The target is molybdenum cofactor biosynthesis protein B, from a bacterium of the Terrabacteria group. Its site combines the face of a helix with a neighbouring stretch of exposed backbone, and a 78-residue minibinder lays a four-stranded sheet against it.

Target sequence: MEESHLPKQARKKSIAVAVLTISDSRTEADDKSGKIIREKLEDAGHQVKEYAICSDEGEQIVQHLTDWLADSSIQAMIFTGGTGIGARDITVETVAPYFTKPLDGFGELFRFLSYTEDVGSKALLSRAAAGAIGLQVVFLLPGSSKAVALAMDKLILPELPHIAHELTKHLEG

Starting binder: SIRNWFIATKASGKRVRVLIFPLAGKDENGNPITVYNVFVYEIGEDDPGDEYLEPYKRKSKLKTKEELEEYIEEVLGE

Computed backbone of the complex, before any changes:
């Protein structure tokens, strides 16, 4: 109920995260946004448990999603790419129908921050989203390095331990 | 608004959320088919209930709609 009273140690818990870069063209060698996500997670004390790259194809995105849902040691997933409004931007349509609890505030805050700190009115075109699927949280981010850094620094890293705790607190012994 | 899951009540009275993932697969002869992964979450009686979840059930690579329906019926009959 009163999140402000959570122990500091719980808020600093290391979270195991899977990262998916969705791109028709990137490889691990030039996946700048995926690297930024992984480095920021590790710098904050979290574990990058899985990392993959796939094409903007629904089958490939869903395959990674289901594989990681089946791994209960993965607590969070961060997908970057495919959130615009172009014909190949299918990440939101592919993943969001599986959200058991959408986090509508994530997209709202991301677009507000994107508007005020990054791109101005072009934030209208960004369809960043997040939601829980059962006990695991999934974040869907744009593919650009600036968008990823913004989401990681302002939204994901500050709240990730708290979100993971809220989703699993009834299972803690 | 579009959802790829449904809520149902098991014979025990427990409520569940069933997520169905259609995936590409192959039959015994290597021909392309749709296979299904299913994740089942127990939820609370009144609403979300996700924070009360038992470890969820899952079944992978069900090769036919009949196998999918049989698995769902088995789960709901518990």

All the structures and binding outcomes here are computed, and none has been measured. Each mutant carries two binder mutations and is compared with the parent sequence, the best design up to that point.

## R17M and N37D

Are R17M and N37D worth making? R17, in binder strand 2, rests against target T100, while N37 in strand 3 grazes target T66. Probably not: binding is predicted to fall sharply, and no reliable pose emerges. Losing the arginine or adding a negative charge beside the helix could be responsible.

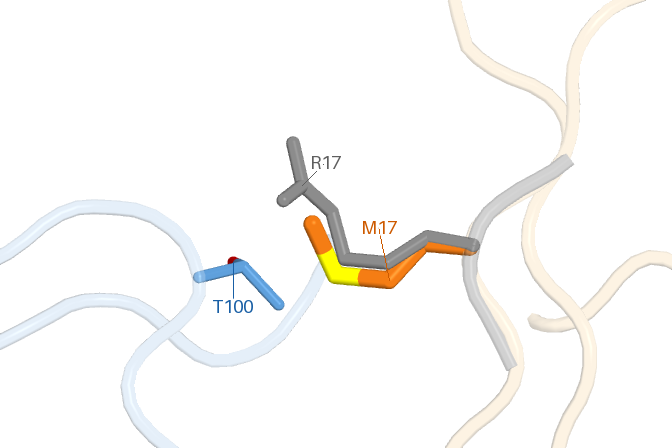
R17M laid onto the parent's pose near target T100, with the old side chain gray, the new one orange and the target's residues blue. Dashes in these pictures mark polar contacts in a single prediction; the text follows the consensus of the predictions, so the two can differ.

## Y41Q and P48D

What do Y41Q and P48D do to binding? Y41 in strand 3 lies against target G134, and the loop residue P48 has no lasting contact. They are predicted to impair it severely, leaving the binder's placement uncertain. Glutamine may cover a glycine surface less well than a flat ring does.

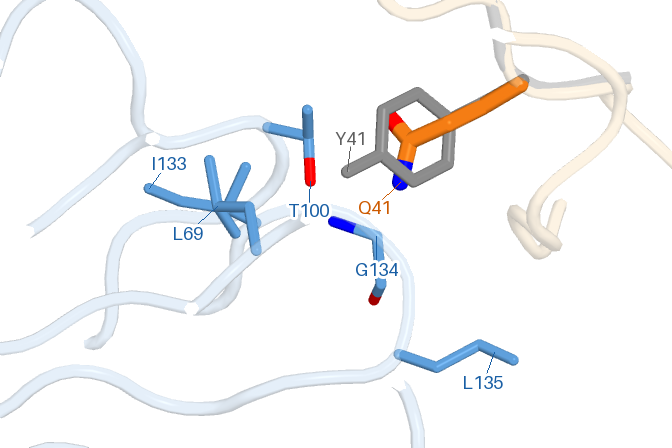
Y41Q laid onto the parent's pose, with target L69, T100, I133, G134 and L135.

## Y52F and R58V

What is the verdict on Y52F and R58V? In strand 4, Y52 touches target H170 and R58 hydrogen-bonds to the backbone of target A70. Neutral: predicted binding is about flat, and the parent sequence stays. V58 loses contact, while F52 meets target T100 and G134 and makes a backbone hydrogen bond to H170, so the changes may offset each other.

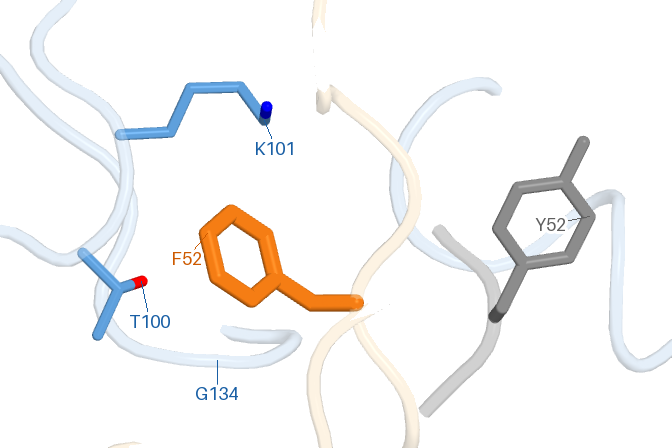
Y52F near target T100, K101 and G134, with the old binder laid onto the new pose.

## I2L and R17E

Does pairing I2L with R17E improve binding, or is it a liability? The loop residue I2 only brushes target P97, and R17 leans on target T100. It is a serious predicted liability, with no dependable pose. Reversing the charge at position 17 seems a likelier cause than the mild leucine swap.

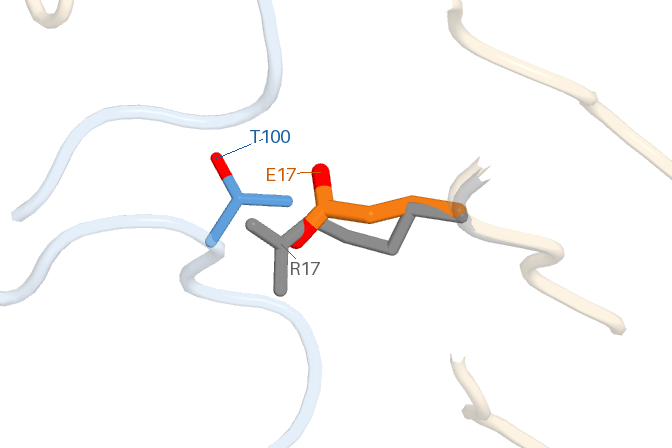
R17E laid onto the parent's pose beside target T100.

## I2E and F21I

How would you characterise I2E with F21I? I2 is peripheral, whereas F21 in strand 2 nestles among target V62, L65, T66, L69 and Y98. Unfavourable: modelled binding suffers. The pose is unresolved, but isoleucine plausibly lacks the reach to span this largely hydrophobic patch.

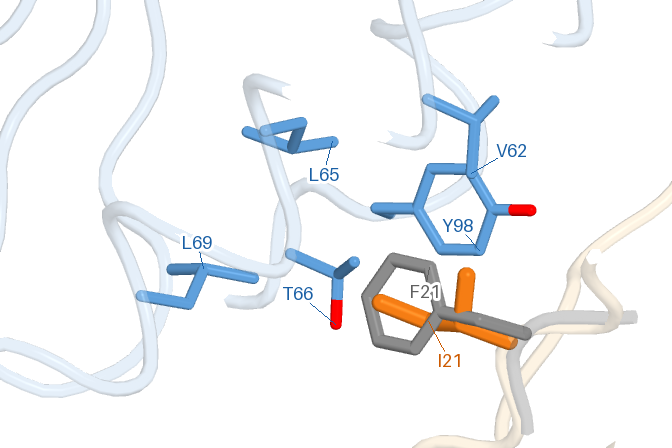
F21I among target V62, L65, T66, L69 and Y98.

## N4Y and L23Y

In which direction do N4Y and L23Y push binding? The loop residue N4 touches and hydrogen-bonds to target P97 and Y98, and L23 in strand 2 meets target V62. Downward, the prediction says, without settling on a pose. Either tyrosine could be too bulky for its place.

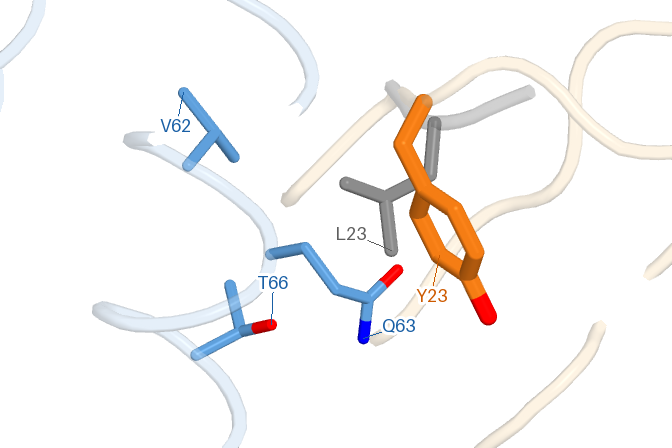
L23Y laid onto the parent's pose, with target V62, Q63 and T66.

## N4L and F21W

Is N4L with F21W worth a try? Both old residues touch target Y98, N4 with a hydrogen bond and F21 with its ring. Probably not: a steep drop in binding is predicted, and no convincing complex forms. Leucine's side chain cannot hydrogen-bond, and tryptophan may overfill a space that suits phenylalanine.

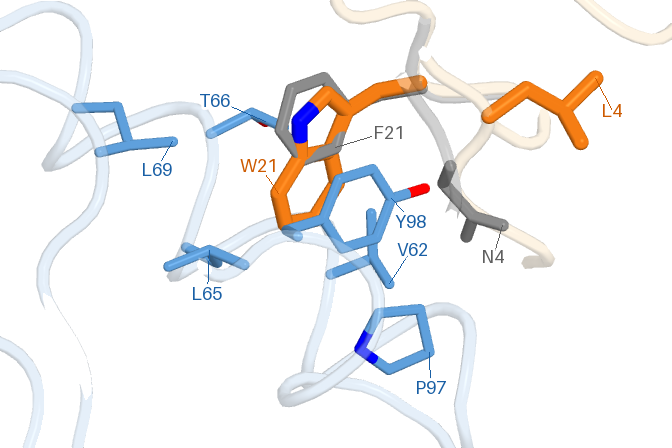
F21W and N4L laid onto the parent's pose, with target V62, L65, T66, L69, P97 and Y98.

## N4P and L19M

What happens to binding with N4P and L19M? N4 bonds to target P97 and Y98, while L19 in strand 2 only skims target Y98, T100 and I133. Predicted binding is greatly enhanced, and this mutant becomes the parent sequence.

P4 gives up the hydrogen bonds but stays against target P97 and Y98, and M19 settles onto target Y98 and I133. Binder W5 moves its hydrogen bond from the backbone of target F99 to that of P97, while binder A24 and E54 gain bonds to target E59 and S72, respectively. Proline may stiffen the loop, and flexible methionine may reach where branched leucine cannot, but their contributions can't be separated.

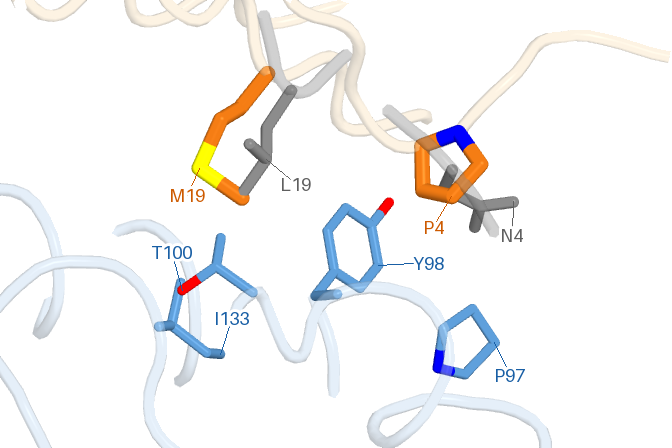
N4P and L19M with target P97, Y98, T100 and I133.

## F21I and P48D

How would you judge F21I with P48D? F21 now contacts target V62, T66, L69 and Y98, and P48 grazes target K101. Very unfavourable: computed binding goes far down. In a shifted pose, I21 keeps only target T66 and Y98, and binder I20 loses its backbone hydrogen bond to Y98. This again suggests that isoleucine underfills the patch, though D48 may contribute.

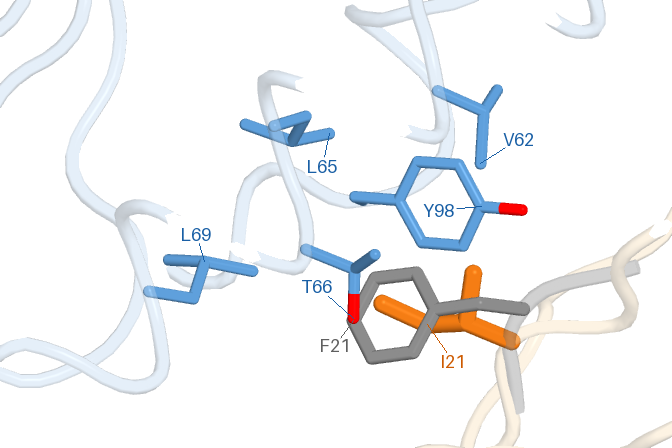
F21I with target V62, L65, T66, L69 and Y98.

## I7N and A24P

Do I7N and A24P help or hurt? I7 in strand 1 has no regular partner, while A24 in strand 2 touches target E59 and makes a backbone hydrogen bond to it. Neither: little change is expected, and the parent sequence stays. P24, lacking an amide hydrogen, keeps the contact without the bond. A new salt bridge from binder D47 to target K101 may compensate.

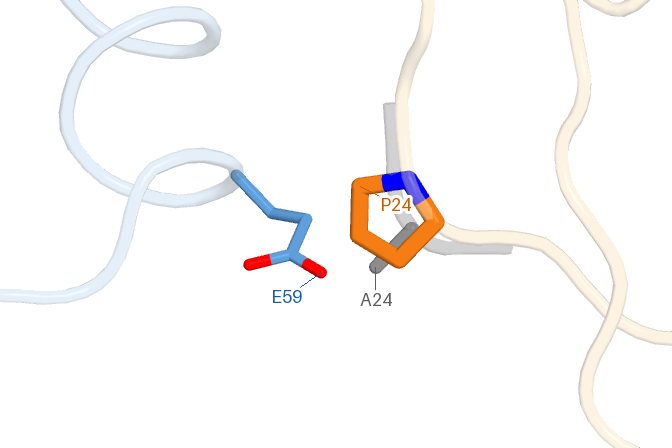
A24P beside target E59.

## R17Y and F39S

What is the effect of R17Y with F39S? R17 sits on target T100, and F39 in strand 3 covers T66, L69 and A70 of the target helix. Predicted binding suffers badly, and no trustworthy pose remains. Small, polar serine probably leaves the helix face bare, and losing the arginine may add to the cost.

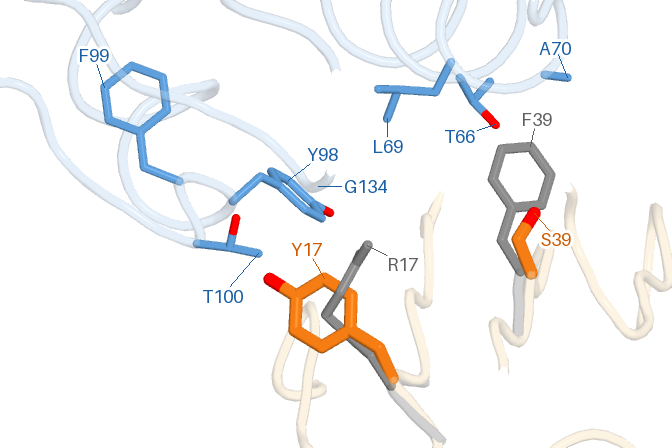
R17Y and F39S laid onto the parent's pose, with target residues including T66, L69, A70 and T100.

## D50E and R58H

Which way do D50E and R58H move binding? In strand 4, D50 touches target L135 and makes a backbone hydrogen bond to H170, while R58 now just brushes target A70. Downward, by prediction. E50 instead makes a backbone bond to target K101, and binder W5 loses its packing against target Y98 and T100. Small changes in this strand may unsettle distant contacts.

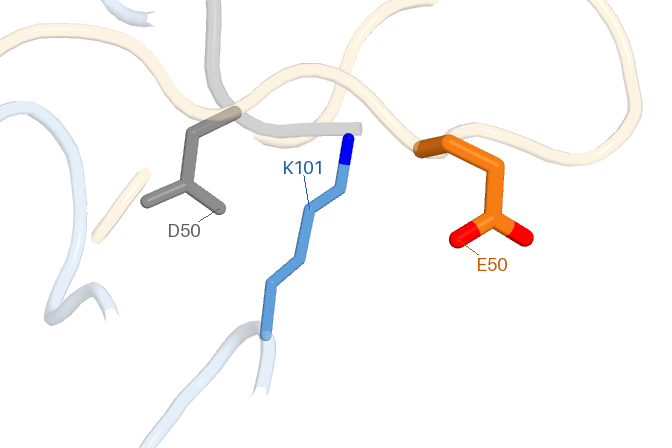
D50E near target K101, with the old binder laid onto the new pose.

## L53K and R58Q

Are L53K and R58Q worth it? L53 in strand 4 rests on target L135, and R58 hardly reaches target A70. Probably not: binding is predicted to plunge. The binder shifts, leaving K53 only skimming target L69 and A70, and Q58 without a partner. Charged lysine is likely a poor substitute in a contact between two leucines.

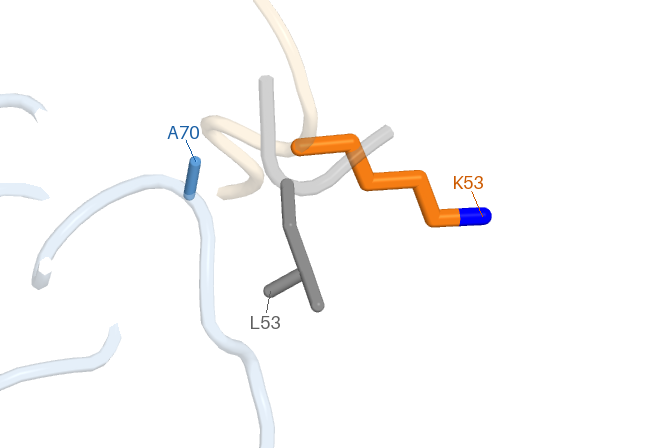
L53K near target A70, with the old binder laid onto the new pose.

## P22T and L53V

What do P22T and L53V do? P22 in strand 2 lightly touches target E59, V62 and Y98, and L53 meets target L135. They strongly impair modelled binding. T22 remains marginal, V53 contacts target L171 instead, and binder A24 loses its bond to target E59. Position 53 may need leucine's length as well as its hydrophobicity, or proline may help shape strand 2.

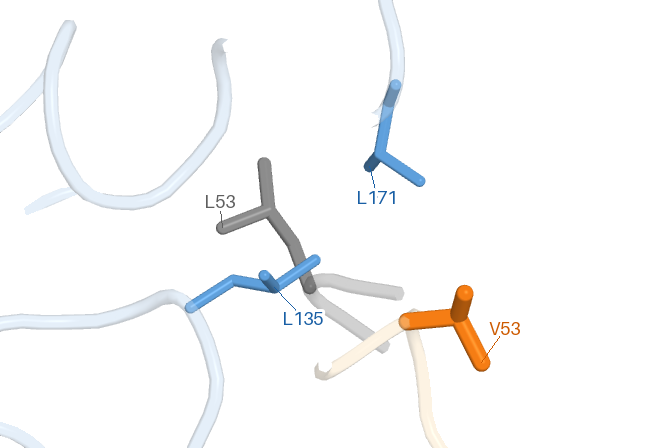
L53V with target L135 and L171, the old binder laid onto the new pose.

## E54I and T64S

What verdict do E54I and T64S earn? E54 in strand 4 hydrogen-bonds to target S72, and the loop residue T64 has no stable contact. Favourable: predicted binding goes up, and both mutations join the parent sequence.

I54 only grazes target H170 and L171, and S64 still has no partner, so their own contacts don't explain the gain. The pose shifts, however: binder R17 bonds to the backbone of target F99, M19 reaches target T100 and F21 regains target L65. This reseating may outweigh the packing lost at binder W5 and L23.

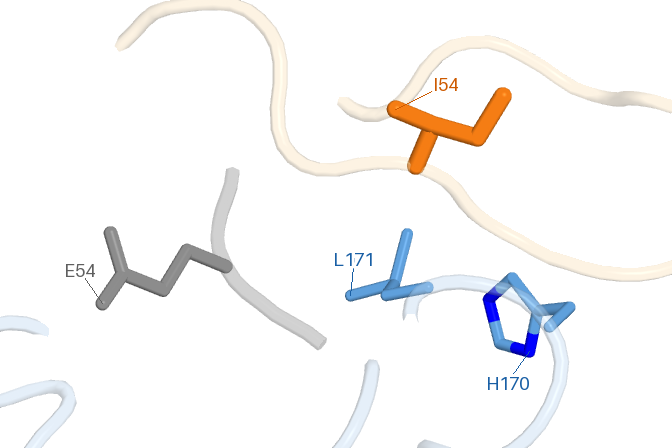
E54I near target H170 and L171, with the old binder laid onto the new pose.

## R17P and L23F

Is R17P with L23F an improvement or a liability? R17 now engages target F99 and T100, and L23 lies against target V62 and Q63. It is predicted to be a major liability. P17 loses both contacts, while F23 trades target V62 for T66. Proline probably disturbs the strand, as binder M19 also loses target T100.

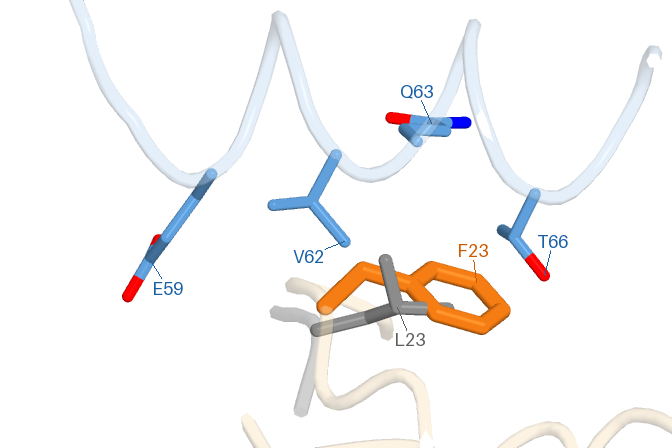
L23F with target E59, V62, Q63 and T66.

## R17H and F21E

How would you describe the effect of R17H with F21E? R17 holds target F99 and T100, and F21 fills the patch between the target's helix and Y98. Highly unfavourable: computed binding suffers greatly, with no credible pose. Burying a charge among hydrophobic residues is probably costly, and histidine lacks arginine's reach.

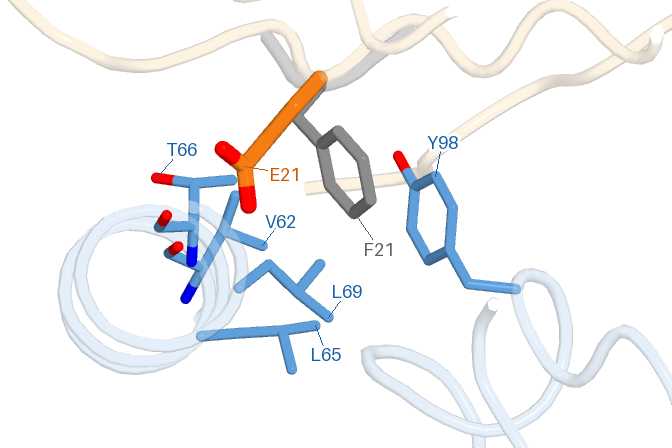
F21E laid onto the parent's pose, with target V62, L65, T66, L69 and Y98.

## What this target wants

The best design carries N4P, L19M, E54I and T64S, and is predicted to bind far better than the start.

Its sequence: SIRPWFIATKASGKRVRVMIFPLAGKDENGNPITVYNVFVYEIGEDDPGDEYLIPYKRKSKLKSKEELEEYIEEVLGE

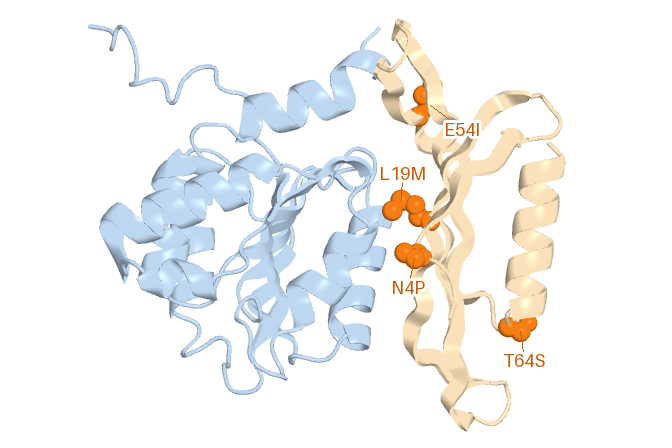
The whole final complex, with the target pale blue, the binder pale orange and side chains that differ from the start as orange spheres.

Because the mutations come in pairs, preferences at single positions are inferences. The predictions favour an aromatic centre, with binder F21 between the target's helix and Y98, and binder F39 over target T66, L69 and A70. Around it, they favour proline at binder position 4, methionine at 19, leucine at 23 and 53, and tyrosine at 41. Hydrogen bonds complete the interface, linking binder W5, I20 and R17 to target P97, Y98 and F99, and binder N37 to target T66.

The predictions argue against replacing binder R17, resizing or charging F21, putting an aromatic ring at 23, swapping the rings at 39 and 41 for polar side chains, and shortening or charging L53. Overall, they favour closely fitted hydrophobic side chains, bordered by hydrogen bonds to the target's exposed backbone.